User: The target is a ricin B lectin domain-containing protein from Sphingobium.

Target sequence: MAVAPVFACGPAIVAADGIQGTFAIQNVATGMNLRPFDASKQDRNRVILYNHHAWKCLTWEFLRIEGNSYRLKNYYTAKAVEPAAHAVGPTTLQQRPISGGVTQIWEFVDQPVNAFLIRHKTTGLYITASSHLRDSELHLQPRDRTRPQSWRLIRQRPWF

Starting nanobody, numbered sequentially along the chain: QVQLQESGGGLVQAGGSLRLSCAASGNDFRLYSFGWYRQAPGKERELVAGINDDGRTKYADSVKGRFTISRDNAKNTVYLQMNSLKPEDTAVYYCAVLTYGSGAGSVEAAYWGQGTQVTVSS

Predicted starting complex, target first:
Amino acid sequence: MAVAPVFACGPAIVAADGIQGTFAIQNVATGMNLRPFDASKQDRNRVILYNHHAWKCLTWEFLRIEGNSYRLKNYYTAKAVEPAAHAVGPTTLQQRPISGGVTQIWEFVDQPVNAFLIRHKTTGLYITASSHLRDSELHLQPRDRTRPQSWRLIRQRPWF
Amino acid sequence: QVQLQESGGGLVQAGGSLRLSCAASGNDFRLYSFGWYRQAPGKERELVAGINDDGRTKYADSVKGRFTISRDNAKNTVYLQMNSLKPEDTAVYYCAVLTYGSGAGSVEAAYWGQGTQVTVSS
């Protein structure tokens, strides 16, 4: 029995071409967006949660690799997101110069109601909000329906 | 929410100059884009000049070469230098924070100042 496909319901999604353009990446549960801390351009600067604004530092360019896989380039800092491992505690997110390496590849896995899980290609772990507070950390965690791992895309259209 | 206050308007003879200032509240000034709009009597507000967070600018064709928008992030202030003024430039001028519009390359205003009158006599 065929079930009609759920609409891919991001304003940016074109079925044939995947996600195209520049977006804020917002946690569905917390309402907070991915941001380089303090809009800093420093290498290895942490990526955290922040309130939504029409700012370049809250805007990510989706650089498609293949299928549902992308590098995420910050429109303000021009850097990409990748994991930051620590001796103690969960893996967090940082920004680094864009590279051809696999550590910067993120898979956008469709979810109902205009949402995605964001899975790190090489580790299989998901971007997870650690709290609803401004400047709180993002963690890579296994899939866990009890944690805030769903994200929606808000089109951001920098004009000049 | 950012608050904007314009100043520097007034009466000026054609061919003269004025400099408008827009003071903005808050600590995130450097991350915003700003614009100057104007509204002549009986007309819609129109974007005159815009400046983004990295200093890039755009101008309406009617003011290119005569008006210059600038910003001073240390003083949380946006400026509009208006030279070679014409009677057609008579309007209320508004400072605004720009946000993303619905189409590619389009802009919309999110927050407005109260406006300052510029009157150019012939």
């Amino acid at each position: 029995m065929a079930v009609a496909p759920v609409f891919a319901c991001g304003p940016a999604i074109v079925a044939a071409d995947g996600i195209q353009g520049t977006f804020a990446i917002q946690n569905v549960a917390t309402g907070m967006n991915l941001r380089p801390f303090d809009a800093s351009k420093q290498d290895r600067n942490r990526v955290i949660l922040y309130n939504h604004h029409a700012w370049k530092c809250l805007t990510w360019e989706f650089l498609r690799i293949e299928g549902n896989s992308y590098r995420l380039k910050n429109y303000y800092t021009a850097k990409a997101v990748e994991p930051a491992a620590h001796a103690v505690g969960p893996t967090t997110l940082q920004q680094r110069p864009i590279s051809g390496g696999v550590t910067q590849i993120w898979e956008f896995v469709d979810q109902p109601v205009n949402a995605f899980l964001i899975r790190h290609k090489t580790t299989g772990l998901y971007i997870t909000a650690s709290s609803h507070l401004r400047d709180s950390e993002l963690h890579l965690q296994p899939r866990d329906r009890t944690r805030p791992q769903s994200w929606r895309l808000i089109r951001q259209r920098p004009w000049f | 929410q950012v608050q904007l206050q314009e100043s520097g308007g007034g009466l000026v003879q054609a061919g003269g100059s004025l400099r408008l200032s827009c003071a903005a509240s808050g600590n995130d000034f450097r991350l915003y884009s700003f614009g100057w709009y104007r509204q002549a009597p009986g007309k819609e507000r129109e974007l005159v000049a815009g400046i983004n967070d990295d200093g890039r600018t755009k101008y309406a064709d009617s003011v290119k070469g005569r008006f210059t928008i600038s910003r001073d992030n240390a003083k949380n202030t946006v400026y509009l230098q208006m030279n070679s003024l014409k009677p057609e430039d008579t309007a209320v001028y508004y400072c605004a924070v720009l946000t993303y519009g619905s189409g590619a390359g389009s802009v919309e205003a999110a927050y407005w100042g109260q406006g300052t009158q510029v009157t150019v006599s012939s």

Structures and outcomes are computed, with each effect judged by a structure prediction model's interface score and nothing measured in a lab.

What does the first trial, D53L/G101D/S106K, do to the nanobody?

Reply: The variant is far inferior by the score. In the starting design, D53 in CDR2 lies against target K56 and Y76 and forms a salt bridge with the lysine. In CDR3, G101 only grazes target R157, and S106 grazes target R157 and W159. The variant cannot be placed reliably on the target, so its contacts are unknown. Losing the salt bridge is a plausible cause, but this trial does not separate the edits. The starting design remains the template, the best design so far and the base for the next edit.

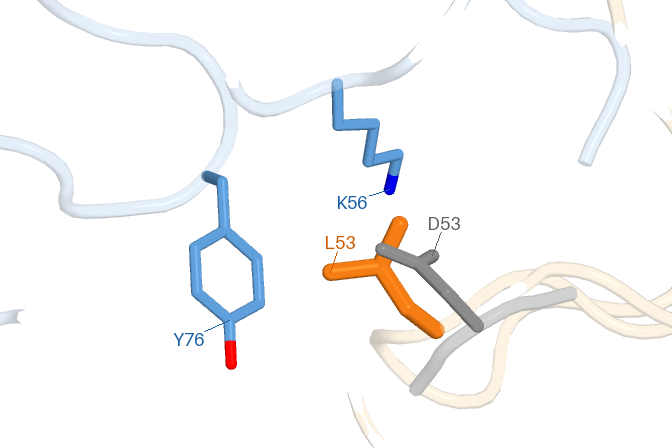
Binder edit D53L beside target K56 and Y76, with the old side chain gray, the new one orange and target residues blue. Throughout, dashed lines are the polar contacts of just the one model drawn; the description keeps to bonds found in a majority of the models.

User: What about L31F/L98M/T99Y?

Reply: By the score it is inferior, and the template stays. F31 in CDR1 keeps the leucine's contacts with target W55, C57 and Y76 and adds A39. In CDR3, M98 rests on target W159 as the leucine does, and Y99 settles against target A54, which the threonine only skims. Elsewhere, binder R30 loses its salt bridge to target D38, and binder S102 its backbone hydrogen bond to target R157. The added bulk may gain packing at the expense of polar contacts.

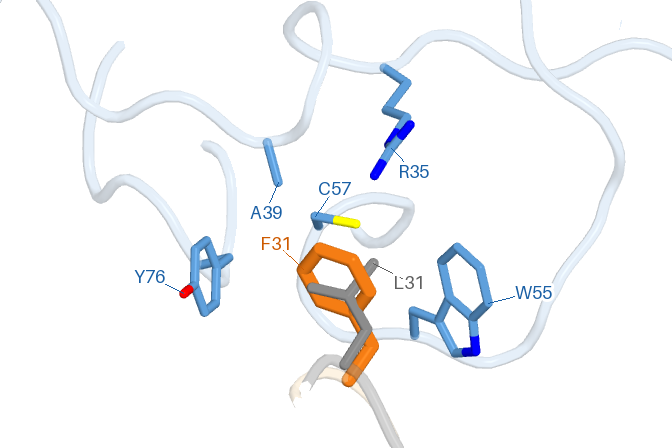
Binder edit L31F among target R35, A39, W55, C57 and Y76.

User: How does D53N fare on its own?

Reply: It is far inferior by the score and is dropped. Where the aspartate pairs with target K56 and touches Y76, the asparagine variant has no dependable predicted arrangement. Asparagine is nearly the same size but neutral, which suggests that the negative charge facing the lysine is what matters.

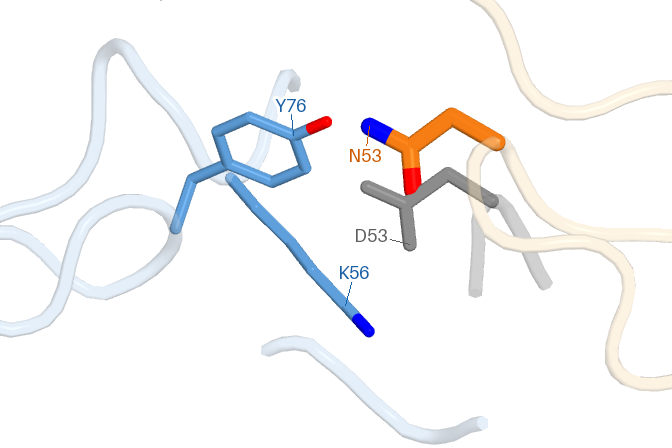
Binder edit D53N next to target K56 and Y76.

User: And Y100G?

Reply: This edit is also far inferior by the score, so the template is unchanged. Y100 in CDR3 lies across target A54, Q156, R157 and P158, and with glycine the model finds no convincing placement for the nanobody. Glycine removes the side chain and loosens the backbone, and either could undermine this part of the interface.

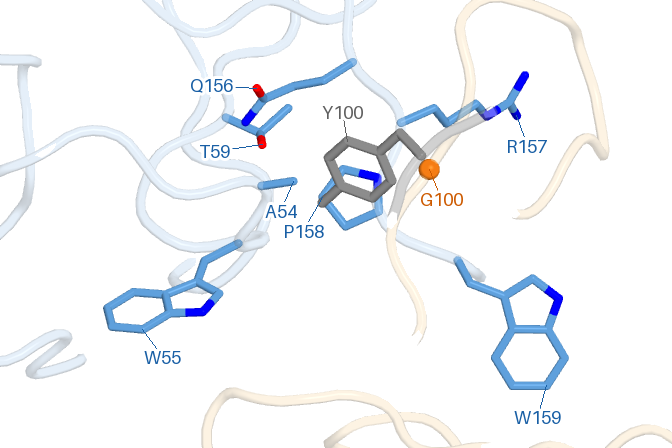
Binder edit Y100G with target A54, W55, T59 and Q156 through W159.

User: What happens with N27D/Y32N/R56D?

Reply: The result is superior by the score and becomes the template. Y32 leans on target W55, whereas N32 hydrogen-bonds to it. Position 27 has no stable target contact before or after. R56 lies against target F160 and hydrogen-bonds to its backbone, while D56 hardly reaches it. Binder L31 also gains target A39, and binder R30 loses its salt bridge to target D38. The new hydrogen bond may outweigh the losses, but no single edit can be credited.

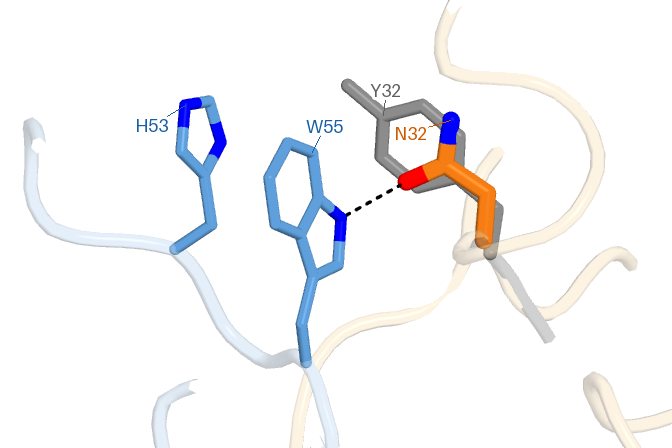
Binder edit Y32N near target H53 and W55.

User: What does L31M do on that template?

Reply: L31M is superior by the score and is carried forward. The leucine contacts target A39, W55 and Y76, and methionine keeps these while reaching C57. Its CDR1 neighbours gain too: D27 now sits against target H53 and W55, and D28 forms a salt bridge with target R35, although R30 loses a hydrogen bond to target Y76. A flexible, unbranched side chain probably fits this hydrophobic patch while letting the loop settle. Phenylalanine reaches the same residues in an inferior variant, but its accompanying edits prevent a clean comparison.

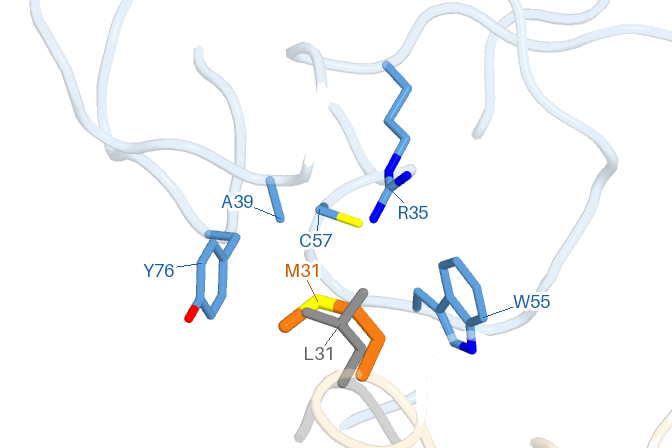
Binder edit L31M among target R35, A39, W55, C57 and Y76.

User: How about D56R/Y100P?

Reply: This pair is superior by the score and gives the new template. The restored R56 only brushes target F160, just as the aspartate does. Y100 contacts target A54, Q156 and R157, whereas P100 lies along R157, P158 and W159. Binder T99 now meets target A54, and binder E108 gains a salt bridge to target R157. Proline offers a nonpolar ring and a restrained backbone, both of which glycine lacks, so it may hold CDR3 in a suitable shape. The contacts point toward position 100, though the edits are not tested separately.

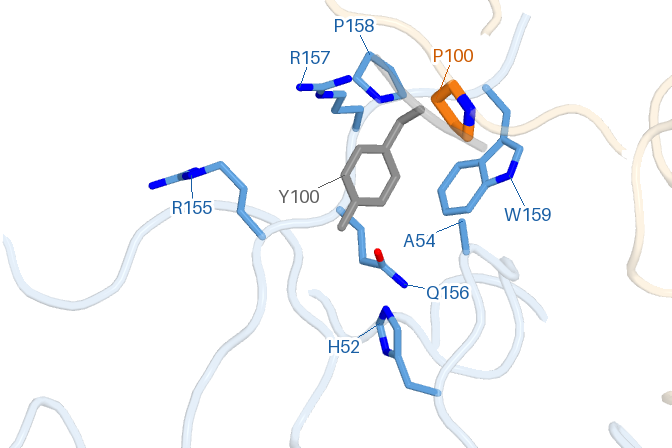
Binder edit Y100P with target H52, A54 and R155 through W159.

User: What is the effect of S33R?

Reply: The design is inferior by the score, so serine stays. S33 in CDR1 has only faint contact with target W159 and F160. Arginine skims target A54, R157, P158 and W159 without engaging any firmly. Meanwhile binder P100 loses target P158, and binder E108 loses its salt bridge to target R157. A long, positive side chain may crowd CDR3 and disturb that charge pair.

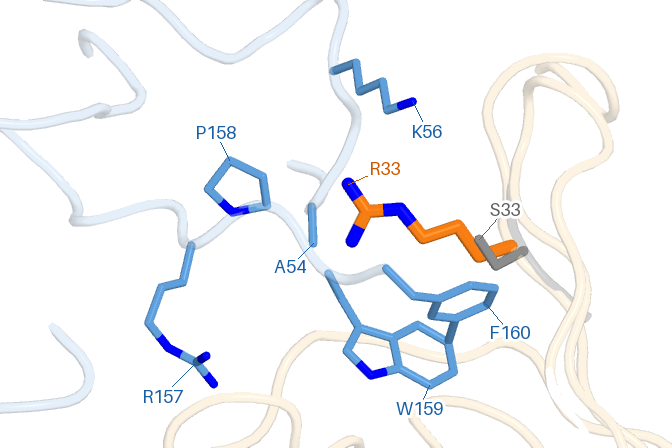
Binder edit S33R with target A54, K56 and R157 through F160.

User: And D53V?

Reply: By the score, valine is far inferior, and it is not kept. D53 both touches target K56 and pairs with its charge. V53 touches target K56 and Y76 but cannot form a salt bridge. Binder K58 and V107 gain contact with target W159, while binder E108 loses its bridge to target R157. Together with the asparagine result, this suggests that filling the space at position 53 cannot replace the charge.

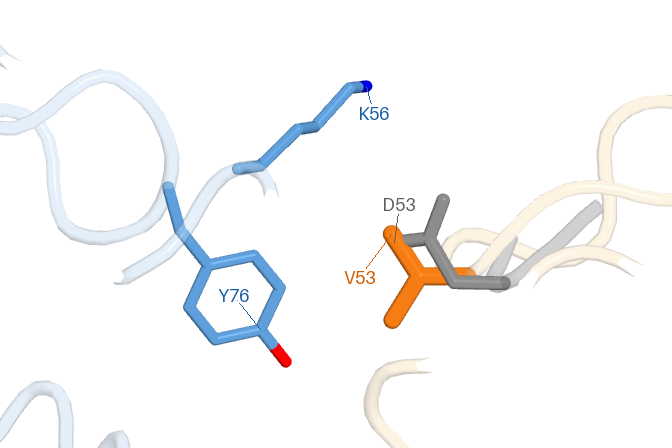
Binder edit D53V beside target K56 and Y76.

User: What comes of R30H/R56Y/E108S?

Reply: The combination is far inferior by the score and is discarded. In this template, R30 makes a salt bridge with target D38 and a hydrogen bond to its backbone, despite lying near the positive target R35. H30 merely grazes target Y76. S108 has no lasting contact to replace the glutamate's bridge to target R157, and position 56 stays marginal to target F160. Binder D27 also loses target H53 and W55. New contacts from binder L98 to target F160 and binder P100 to target A54 apparently cannot offset losses in both CDR1 and CDR3.

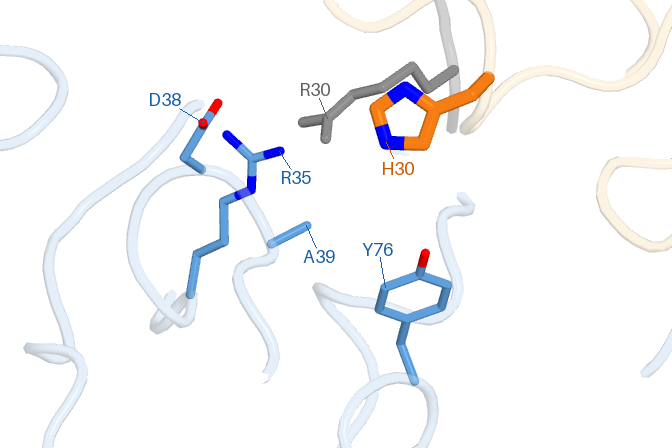
Binder edit R30H with target R35, D38, A39 and Y76.

User: How does D54N/E108D compare?

Reply: It is inferior by the score, and the template holds. D54 in CDR2 forms a salt bridge with target K56, which the neutral N54 scarcely touches. D108 keeps its charge but loses the bridge to target R157, probably because aspartate is a carbon shorter than glutamate. Binder L98 gains contact with target F160. Either broken charge pair could account for the decline.

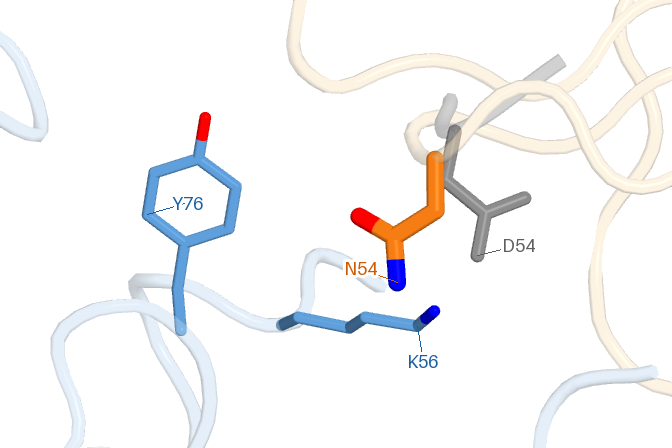
Binder edit D54N near target K56 and Y76.

User: What about G105S?

Reply: The two designs are about level by the score, and the template keeps glycine. Both residues make only glancing contact with target F160, so this CDR3 position seems to accept a small side chain without benefiting from it.

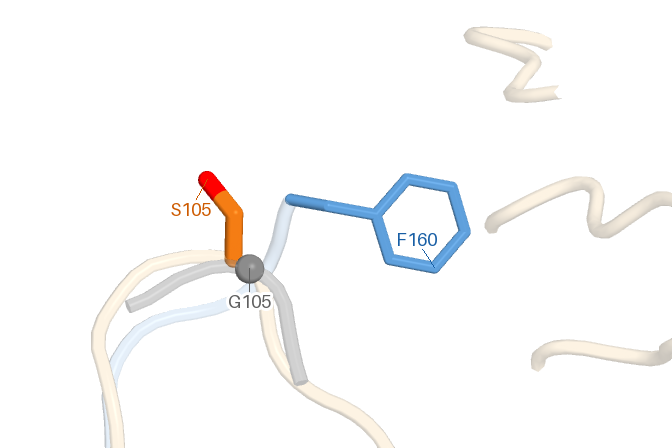
Binder edit G105S beside target F160.

User: What does P100E do?

Reply: Glutamate is inferior by the score, so proline stays. P100 rests along target R157, P158 and W159. Of these, E100 keeps only R157, hydrogen-bonding to its backbone rather than pairing with its charge. Binder E108 loses its bridge to that arginine, binder T99 loses target A54, and binder V107 loses target F160, although binder K58, L98 and V107 gain target W159. The ring's shape and packing appear to suit this position better than another acid.

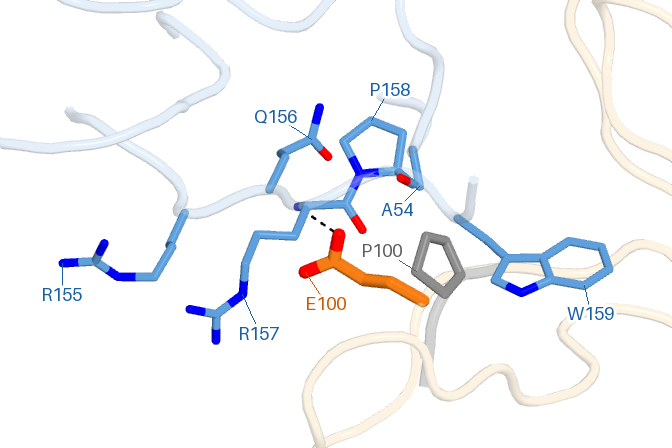
Binder edit P100E with target A54 and R155 through W159.

User: And D27N/D28N?

Reply: That variant is far inferior by the score and is set aside. In the template, D27 lies against target H53 and W55, hydrogen-bonds to H53 and forms a salt bridge with target R134. D28 touches target W55 and bridges to target R35, though it is close to the negative target D38. With both acids turned into amides, no trustworthy complex is predicted. Negative charge in this part of CDR1 seems important, but each position's share is unknown.

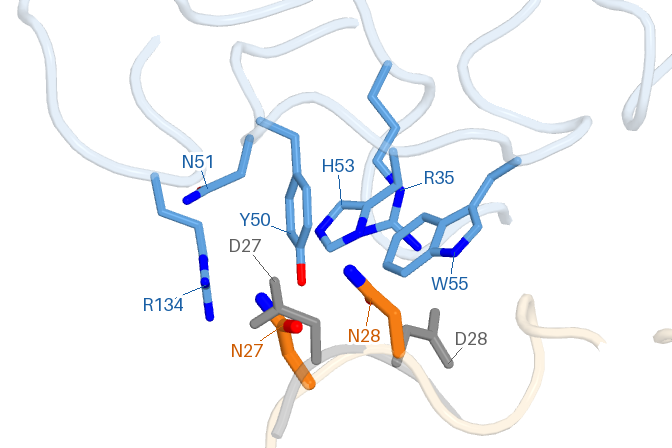
Binder edits D27N/D28N, overlaid on the template's pose, with target R35, Y50, N51, H53, W55 and R134.

User: How does I51F/S102A turn out?

Reply: By the score it is far inferior, and neither edit is kept. Isoleucine and phenylalanine at 51 both just brush target F160. S102 has only slight contact with target R157, while A102 makes a backbone hydrogen bond to it. These contacts do not explain the result.

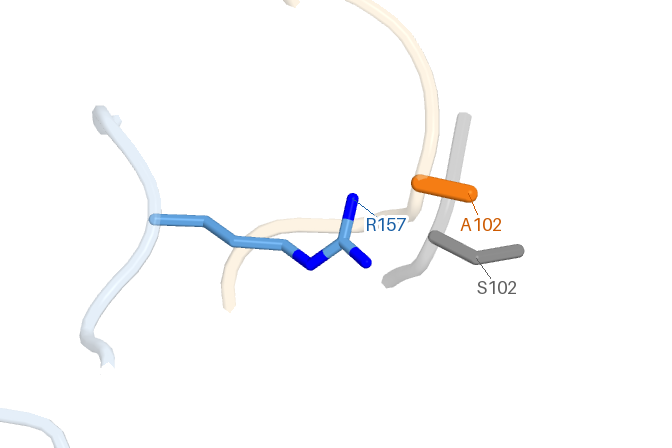
Binder edit S102A beside target R157.

User: What about N52Q?

Reply: The longer amide is inferior by the score, leaving the template as it is. N52 in CDR2 sits against target F160 and hydrogen-bonds to its backbone. Q52 keeps both interactions and adds a hydrogen bond to target K56, and binder L98 gains target F160. No lost contact accounts for the decline, though the extra length might fit less comfortably here.

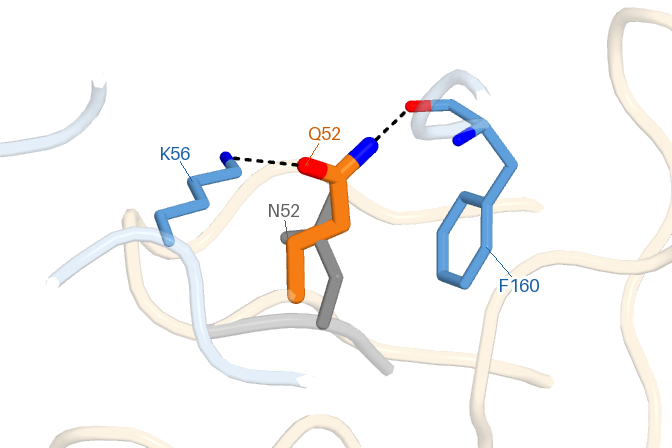
Binder edit N52Q with target K56 and F160.

User: What happens with D54Y/G101S?

Reply: It is far inferior by the score and is not adopted. Y54 lies against target K56 and Y76 but gives up the aspartate's salt bridge to the lysine. Position 101 grazes target R157 before and after, yet binder E108 loses its bridge to that arginine. As with valine at 53, packing seems a poor substitute for charge, though serine could also alter the CDR3 backbone.

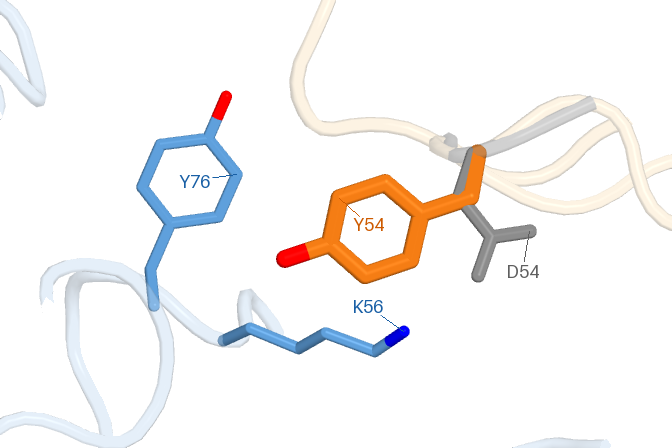
Binder edit D54Y beside target K56 and Y76.

User: Which design is best overall, and what does this target want from a binder?

Reply: The best carries N27D/L31M/Y32N/Y100P, with position 56 back at its original arginine. It is far superior to the start by the score, and its interface is predicted with confidence.

Final sequence: QVQLQESGGGLVQAGGSLRLSCAASGDDFRMNSFGWYRQAPGKERELVAGINDDGRTKYADSVKGRFTISRDNAKNTVYLQMNSLKPEDTAVYYCAVLTPGSGAGSVEAAYWGQGTQVTVSS

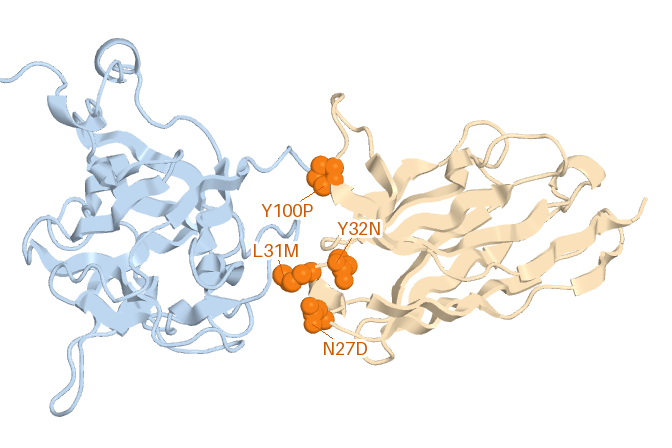
The whole final complex, with the target pale blue, the binder pale orange and side chains that differ from the start as orange spheres.

The predictions favor acidic binder residues facing the target's positive charges. The clearest case is D53 against target K56, where both single neutral replacements are far inferior. Support for D54 against the same lysine, D27 against target R134, D28 against target R35 and E108 against target R157 comes from combined edits, as does support for the opposite pairing of binder R30 with target D38.

They also favor well-fitted packing: a flexible methionine at 31 against target A39, W55, C57 and Y76, and a compact ring at 100, with proline along target R157 through W159. Short amides suit position 52, by the backbone of target F160, and, less certainly, position 32, by target W55.

The predictions disfavor neutralizing the interface acids or trading them for hydrophobic bulk, as well as glycine or glutamate at 100, arginine at 33 and glutamine at 52. Extra contacts alone do not imply stronger predicted binding, so they are best added where the existing charge pairs survive.